The target is a ferredoxin from Parafrankia, one of a family of small iron-sulfur proteins that carry electrons. The binder is a nanobody (VHH) of 124 residues.

Target sequence: MPFVITSACIDVKDGACLGGGCPADCIYEGNRKMYINPDECTECGACAVACPVGAAMIDEMVPDEEQDFIKSEELFFSEVLPGRDEPLGEPGGAAEVGKINADSEFVAAYKK

Starting nanobody: QVQLQESGGGLVQAGESLRLSCAASGGTSNLLLEGWFRQAPGKEREFVASIPIKDGRTYAMDFVKGRFTISRDNSKNTLYLQMNSLKPEDTAVYYCAALETYREGGTYKTTSYWGQGTQVTVSS

The site takes in the target's loop residues G21 to P23 and T42 to G45, the helical residues A46, A48 and V49, and a stretch from A56 to D64. It combines small nonpolar side chains and accessible backbone with a few acids. The starting nanobody meets it with CDR2, CDR3 and the framework residues F37, F47, M61 and W114. Numbering is sequential along each chain and follows no antibody scheme.

All structures and binding effects described here come from computation, and none has been measured. Each candidate is built on and compared with the baseline, the best design up to that point.

## Candidate 1: Y108I

With Y108I in CDR3, predicted binding is about the same. Isoleucine rests against the target's M61 as tyrosine does, so this contact does not seem to require a ring. The salt bridge from the binder's R57 to the target's E43 disappears at no evident net cost. The baseline keeps Y108.

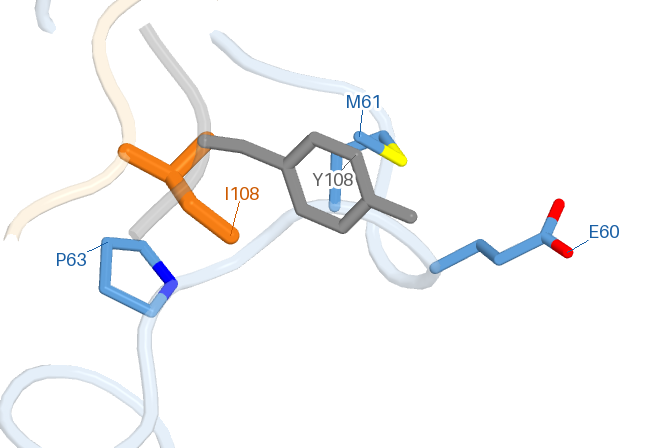
Y108I beside the target's E60, M61 and P63, with the old side chain in gray, the new one in orange and target residues in blue. Each close-up shows one of several predicted models, with close polar atoms joined by dashes; some don't hold up in repeat predictions, and the text doesn't count them.

## Candidate 2: T110I

T110I, also in CDR3, leaves computed binding level. Threonine only grazes the target's G54 and M57, whereas isoleucine packs against M57. Elsewhere the binder's M61 gains contact with the target's C22, and R57 loses its salt bridge. The extra nonpolar contact brings no net benefit, and the change is dropped.

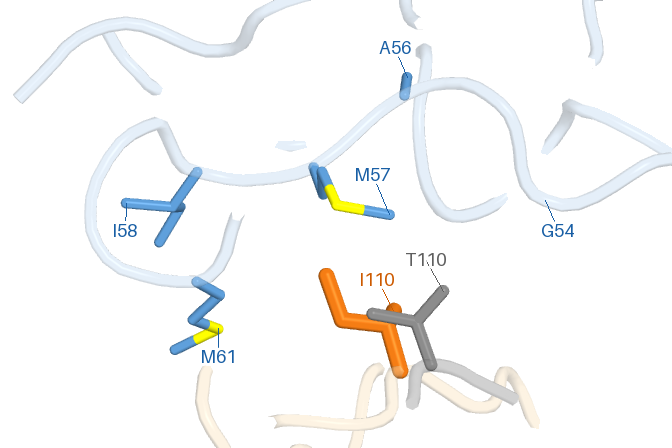
T110I with the target's G54, A56, M57, I58 and M61.

## Candidate 3: P52Y

P52Y in CDR2 makes predicted binding much stronger. Proline has no lasting contact with the target, while tyrosine forms a hydrogen bond to the backbone of the target's E43. Its length and terminal hydroxyl plausibly let it reach a polar group that proline cannot, although removing proline may also affect the loop. Y52 enters the baseline.

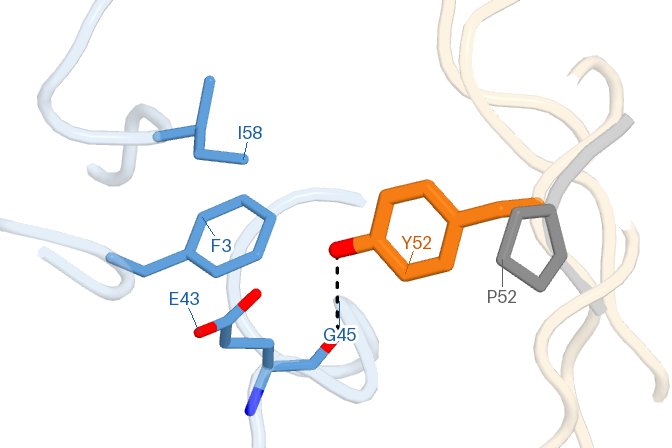
P52Y with the target's F3, E43, G45 and I58.

## Candidate 4: E34M

By the score, E34M in CDR1 ties with the baseline. Neither side chain touches the target consistently, which probably explains why removing a negative charge matters so little even against an acidic protein. E34 stays.

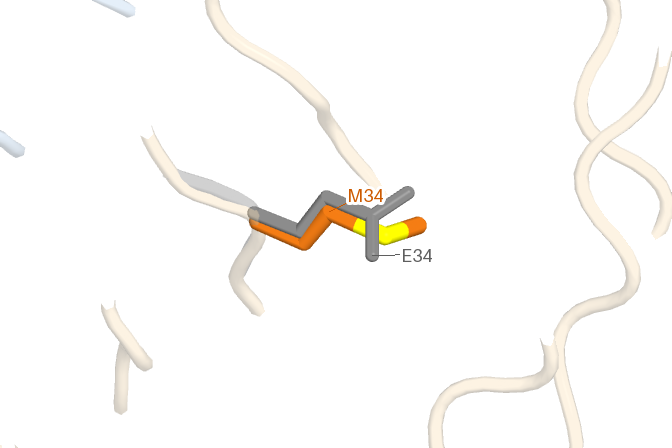
E34M, with no target residue near enough to be drawn.

## Candidate 5: Y108E+S112D

Y108E+S112D makes the nanobody far less likely to bind, by the model. In the baseline's CDR3, Y108 lies against the target's M61, and S112 both touches the target's V49 and hydrogen-bonds to its backbone. The candidate cannot be placed on the target reliably, so its contacts are unknown. Two carboxylates facing nonpolar side chains could be costly to strip of water, but the pair does not show which change is responsible. Neither is kept.

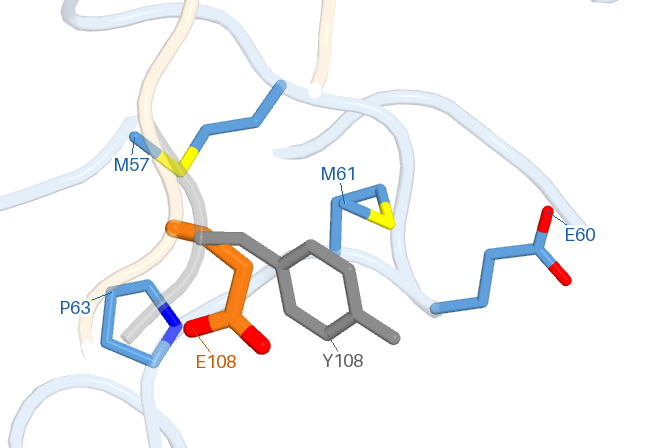
The Y108E change with the target's M57, E60, M61 and P63.

## Candidate 6: S112E

Computed binding goes down sharply with S112E alone. Serine's hydrogen bond and packing at the target's V49 give way to a glutamate that merely brushes V49 and C51. A small hydroxyl can donate a hydrogen bond at close range, which a charged carboxylate cannot. This suggests that aspartate here could have contributed to the previous loss as well. S112 is retained.

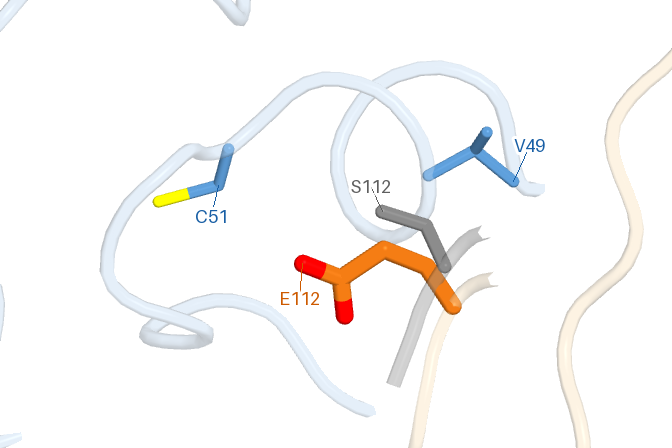
S112E with the target's V49 and C51.

## Candidate 7: S50D

S50D in CDR2 is superior to the baseline by the score. Serine hydrogen-bonds to the backbone of the target's C44, while aspartate makes only glancing contact with C44, G45 and A46. The binder's F47 also loses its packing against the target's G20 and C44. These contacts do not explain the gain, though they suggest that the serine's hydrogen bond is dispensable. D50 joins Y52 in the baseline.

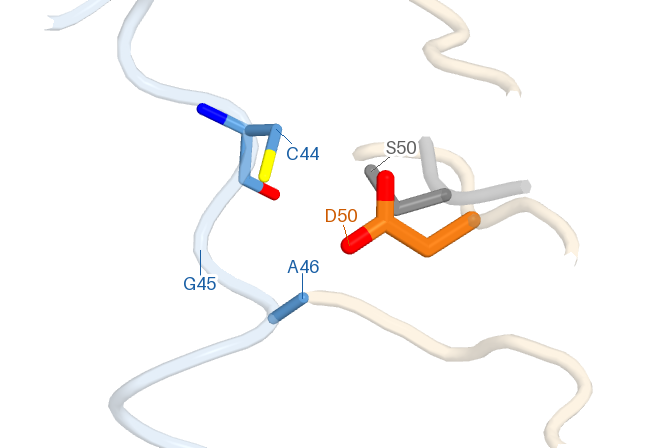
S50D with the target's C44, G45 and A46.

## Candidate 8: L99I

Predicted binding is much weaker with L99I in CDR3. Both isomers pack against the target's A48 and V49, so the contact partners alone give no reason. Isoleucine branches closer to the backbone, which may spoil the fit or alter the loop's shape. The baseline keeps leucine.

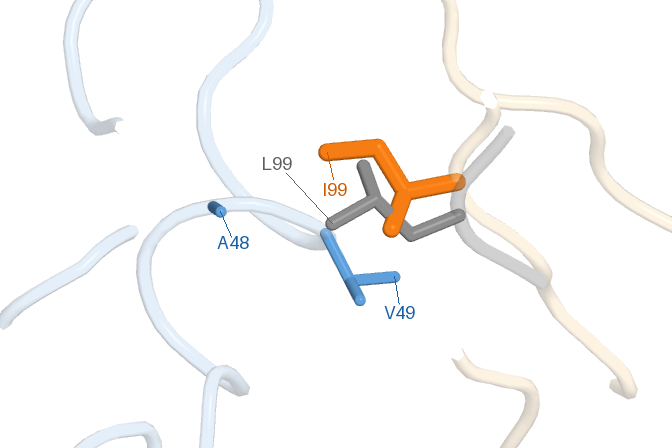
L99I with the target's A48 and V49.

## Candidate 9: L99R

L99R is also far inferior by the score. Leucine's contact with the target's A48 and V49 cannot be compared directly, because the arginine variant has no dependable binding arrangement. A long, charged side chain is a poor match for that nonpolar patch. Together, the two replacements suggest that the position needs both leucine's nonpolar character and its shape, and L99 remains.

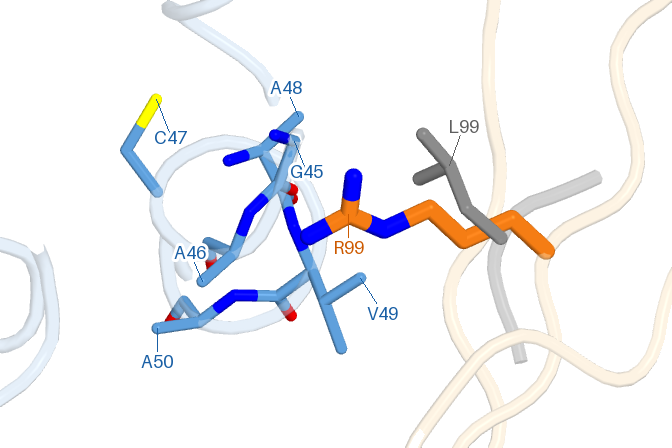
L99R, laid onto the baseline's pose, with the target's residues G45 to A50.

## Candidate 10: D50I+Y59I

With D50I+Y59I in CDR2, computed binding goes down a long way. I50 packs against the target's C44, and the binder's F47 regains contact there. I59 still touches the target's E43 and C44, but lacks tyrosine's packing on T42 and its hydrogen bond to that residue's backbone. Trading polar groups for nonpolar contact appears to suit this loop poorly, although the cost cannot be divided between the changes. Both are discarded.

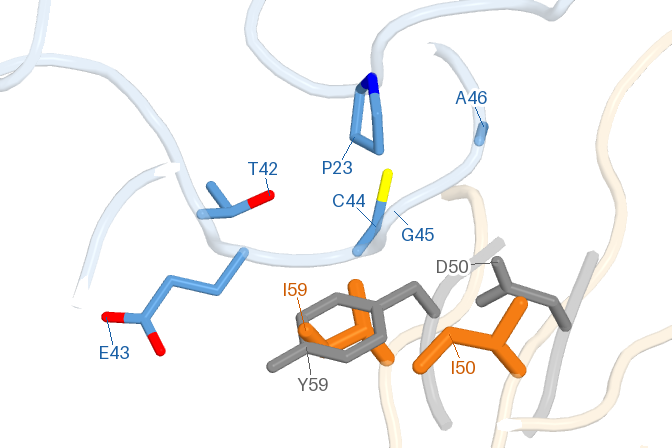
D50I+Y59I with the target's P23 and residues T42 to A46.

## Candidate 11: T110S

T110S makes no real difference to predicted binding. Threonine has only a faint contact with the target's G54, and the smaller serine has no consistent contact at all. The methyl group seems to contribute little, and the baseline is unchanged.

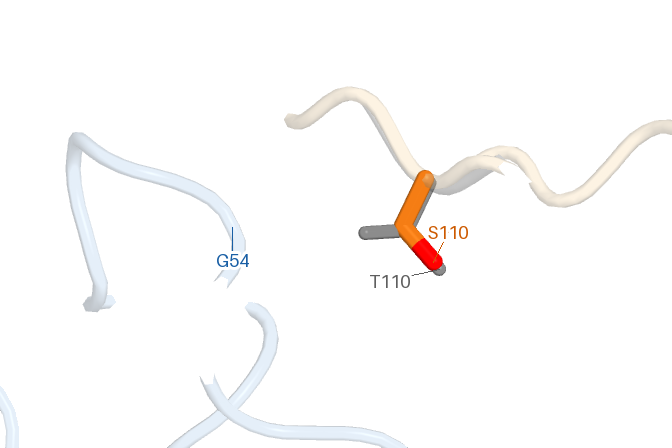
T110S with the target's G54.

## Candidate 12: Y52F

With Y52F, the nanobody is less likely to bind, by the model. Phenylalanine packs against the target's C44 but has no hydroxyl to hydrogen-bond to the backbone of E43. The binder's R57 also loses its salt bridge, although candidates 1 and 2 tolerate that loss. The comparison points to the hydroxyl as part of tyrosine's advantage, and Y52 stays.

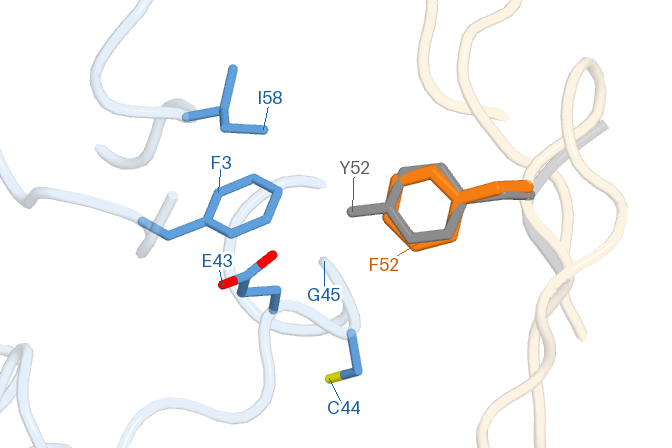
Y52F with the target's F3, E43, C44, G45 and I58.

## Candidate 13: G106D+T110Q

G106D+T110Q in CDR3 gives stronger predicted binding. Where threonine only skims the target's G54, glutamine packs against M57 and hydrogen-bonds to the backbone of A56. Glycine 106 has no regular target contact, and its replacement puts a negative charge near the target's D64, which would normally be unfavorable.

The new hydrogen bond is an appealing explanation, since isoleucine at 110 reaches the target's M57 without a gain. Neither change is tested alone, however, so the credit belongs to the pair. Both enter the baseline.

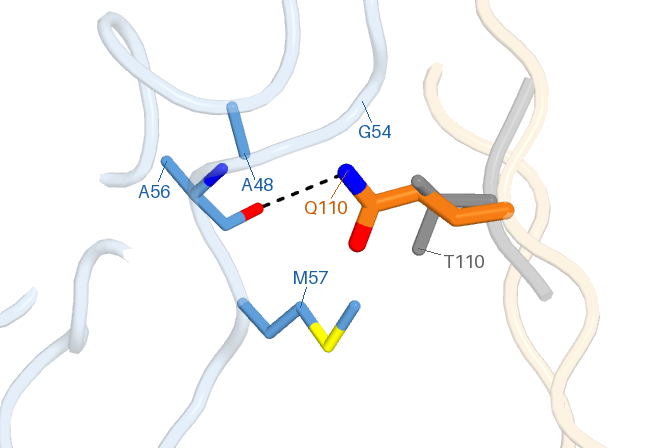
The T110Q change with the target's A48, G54, A56 and M57.

## Candidate 14: G105D

Computed binding holds steady with G105D in CDR3. Neither glycine nor aspartate stays in touch with the target, so the added charge probably sits in solvent. The binder's Y52 picks up packing against the target's E43 without a net benefit. G105 is kept.

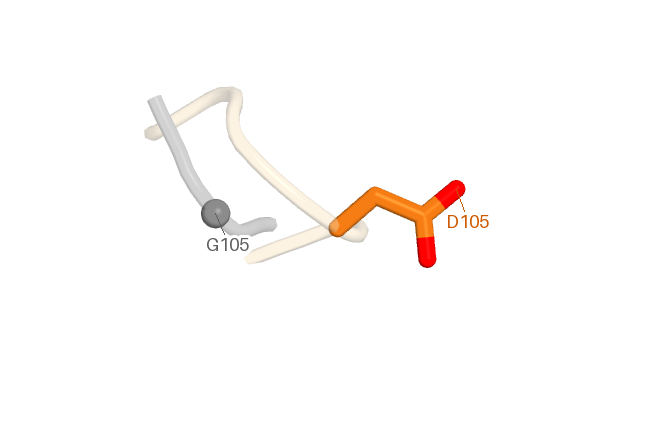
G105D, with no target residue close enough to show.

## Candidate 15: T101I

T101I in CDR3 is on a par with the baseline by the score. Isoleucine turns threonine's marginal contact with the target's M61 into packing. As in candidate 2, more nonpolar contact with a methionine is not enough to improve the prediction, and the change is not carried forward.

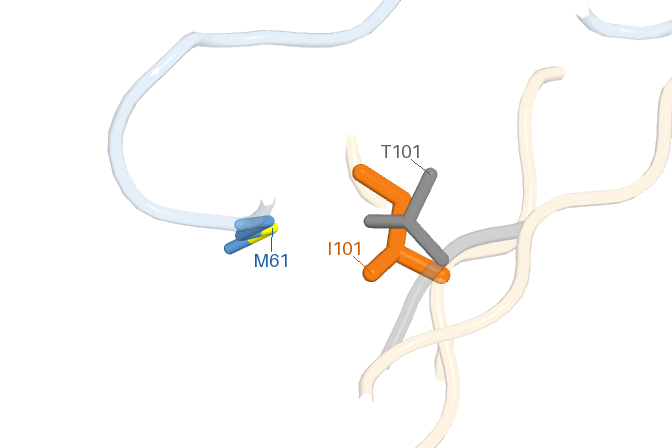
T101I with the target's M61.

## Candidate 16: K54D

Predicted binding is essentially unchanged by K54D in CDR2. Neither lysine nor aspartate makes persistent contact with the target, and even a charge reversal appears to be tolerated away from the interface. The baseline keeps K54.

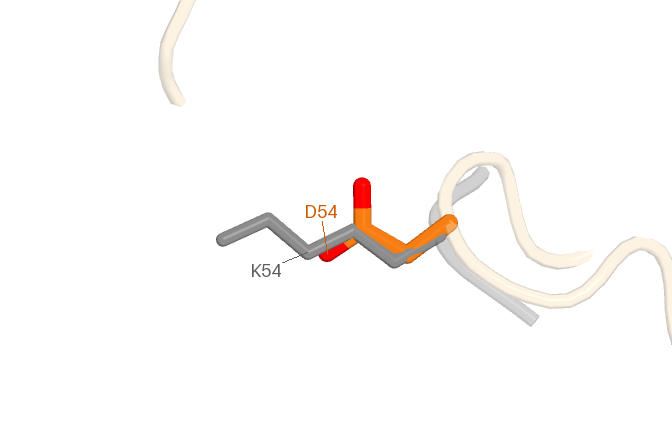
K54D, with no target residue within drawing range.

## The resulting design

The best design is candidate 13, which carries S50D+P52Y+G106D+T110Q. Its predicted binding is much stronger than that of the starting nanobody, and its interface is modelled with confidence.

Final nanobody: QVQLQESGGGLVQAGESLRLSCAASGGTSNLLLEGWFRQAPGKEREFVADIYIKDGRTYAMDFVKGRFTISRDNSKNTLYLQMNSLKPEDTAVYYCAALETYREGDTYKQTSYWGQGTQVTVSS

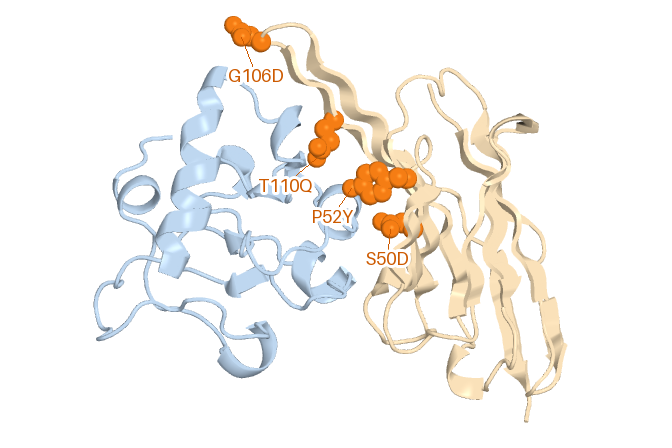
The whole final complex, with the target in pale blue, the binder in pale orange and the side chains that differ from the start as orange spheres.

## What this target wants

The predictions favor a nonpolar center surrounded by hydrogen bonds to the target's backbone. The binder's F37, L99 and W114 gather around the target's V49, while F47 and the binder's M61 cover the region from G20 to P23, with F47 also bonding backbone to backbone with G20. Of these positions, only 99 is varied, and leucine is strongly preferred to both isoleucine and arginine.

Around that center, the model favors side chains that can reach backbone groups: Y52 to the target's E43, Y59 to T42, Q110 to A56 and the small S112 to V49. The evidence is most direct for Y52 and S112, since positions 59 and 110 shift the outcome only in paired changes. Aspartate is preferred to serine at binder position 50 for reasons the contacts leave open, and D106 is supported only alongside Q110.

In the final model, the binder's R103 bonds to the backbone of the target's E60 and pairs with D64, though its contribution is untested. The salt bridge from R57 to the target's E43 appears expendable. Binder position 108, against the target's M61, accepts either tyrosine or isoleucine.

The predictions argue against placing charged side chains at 99 or 112, beside the target's V49, and against giving up the hydroxyl of Y52 or replacing D50 and Y59 together with isoleucines. They show little reward for extra nonpolar bulk alone at 101 or 110, or for the charge changes at binder positions 34, 54 and 105, which lie off the interface.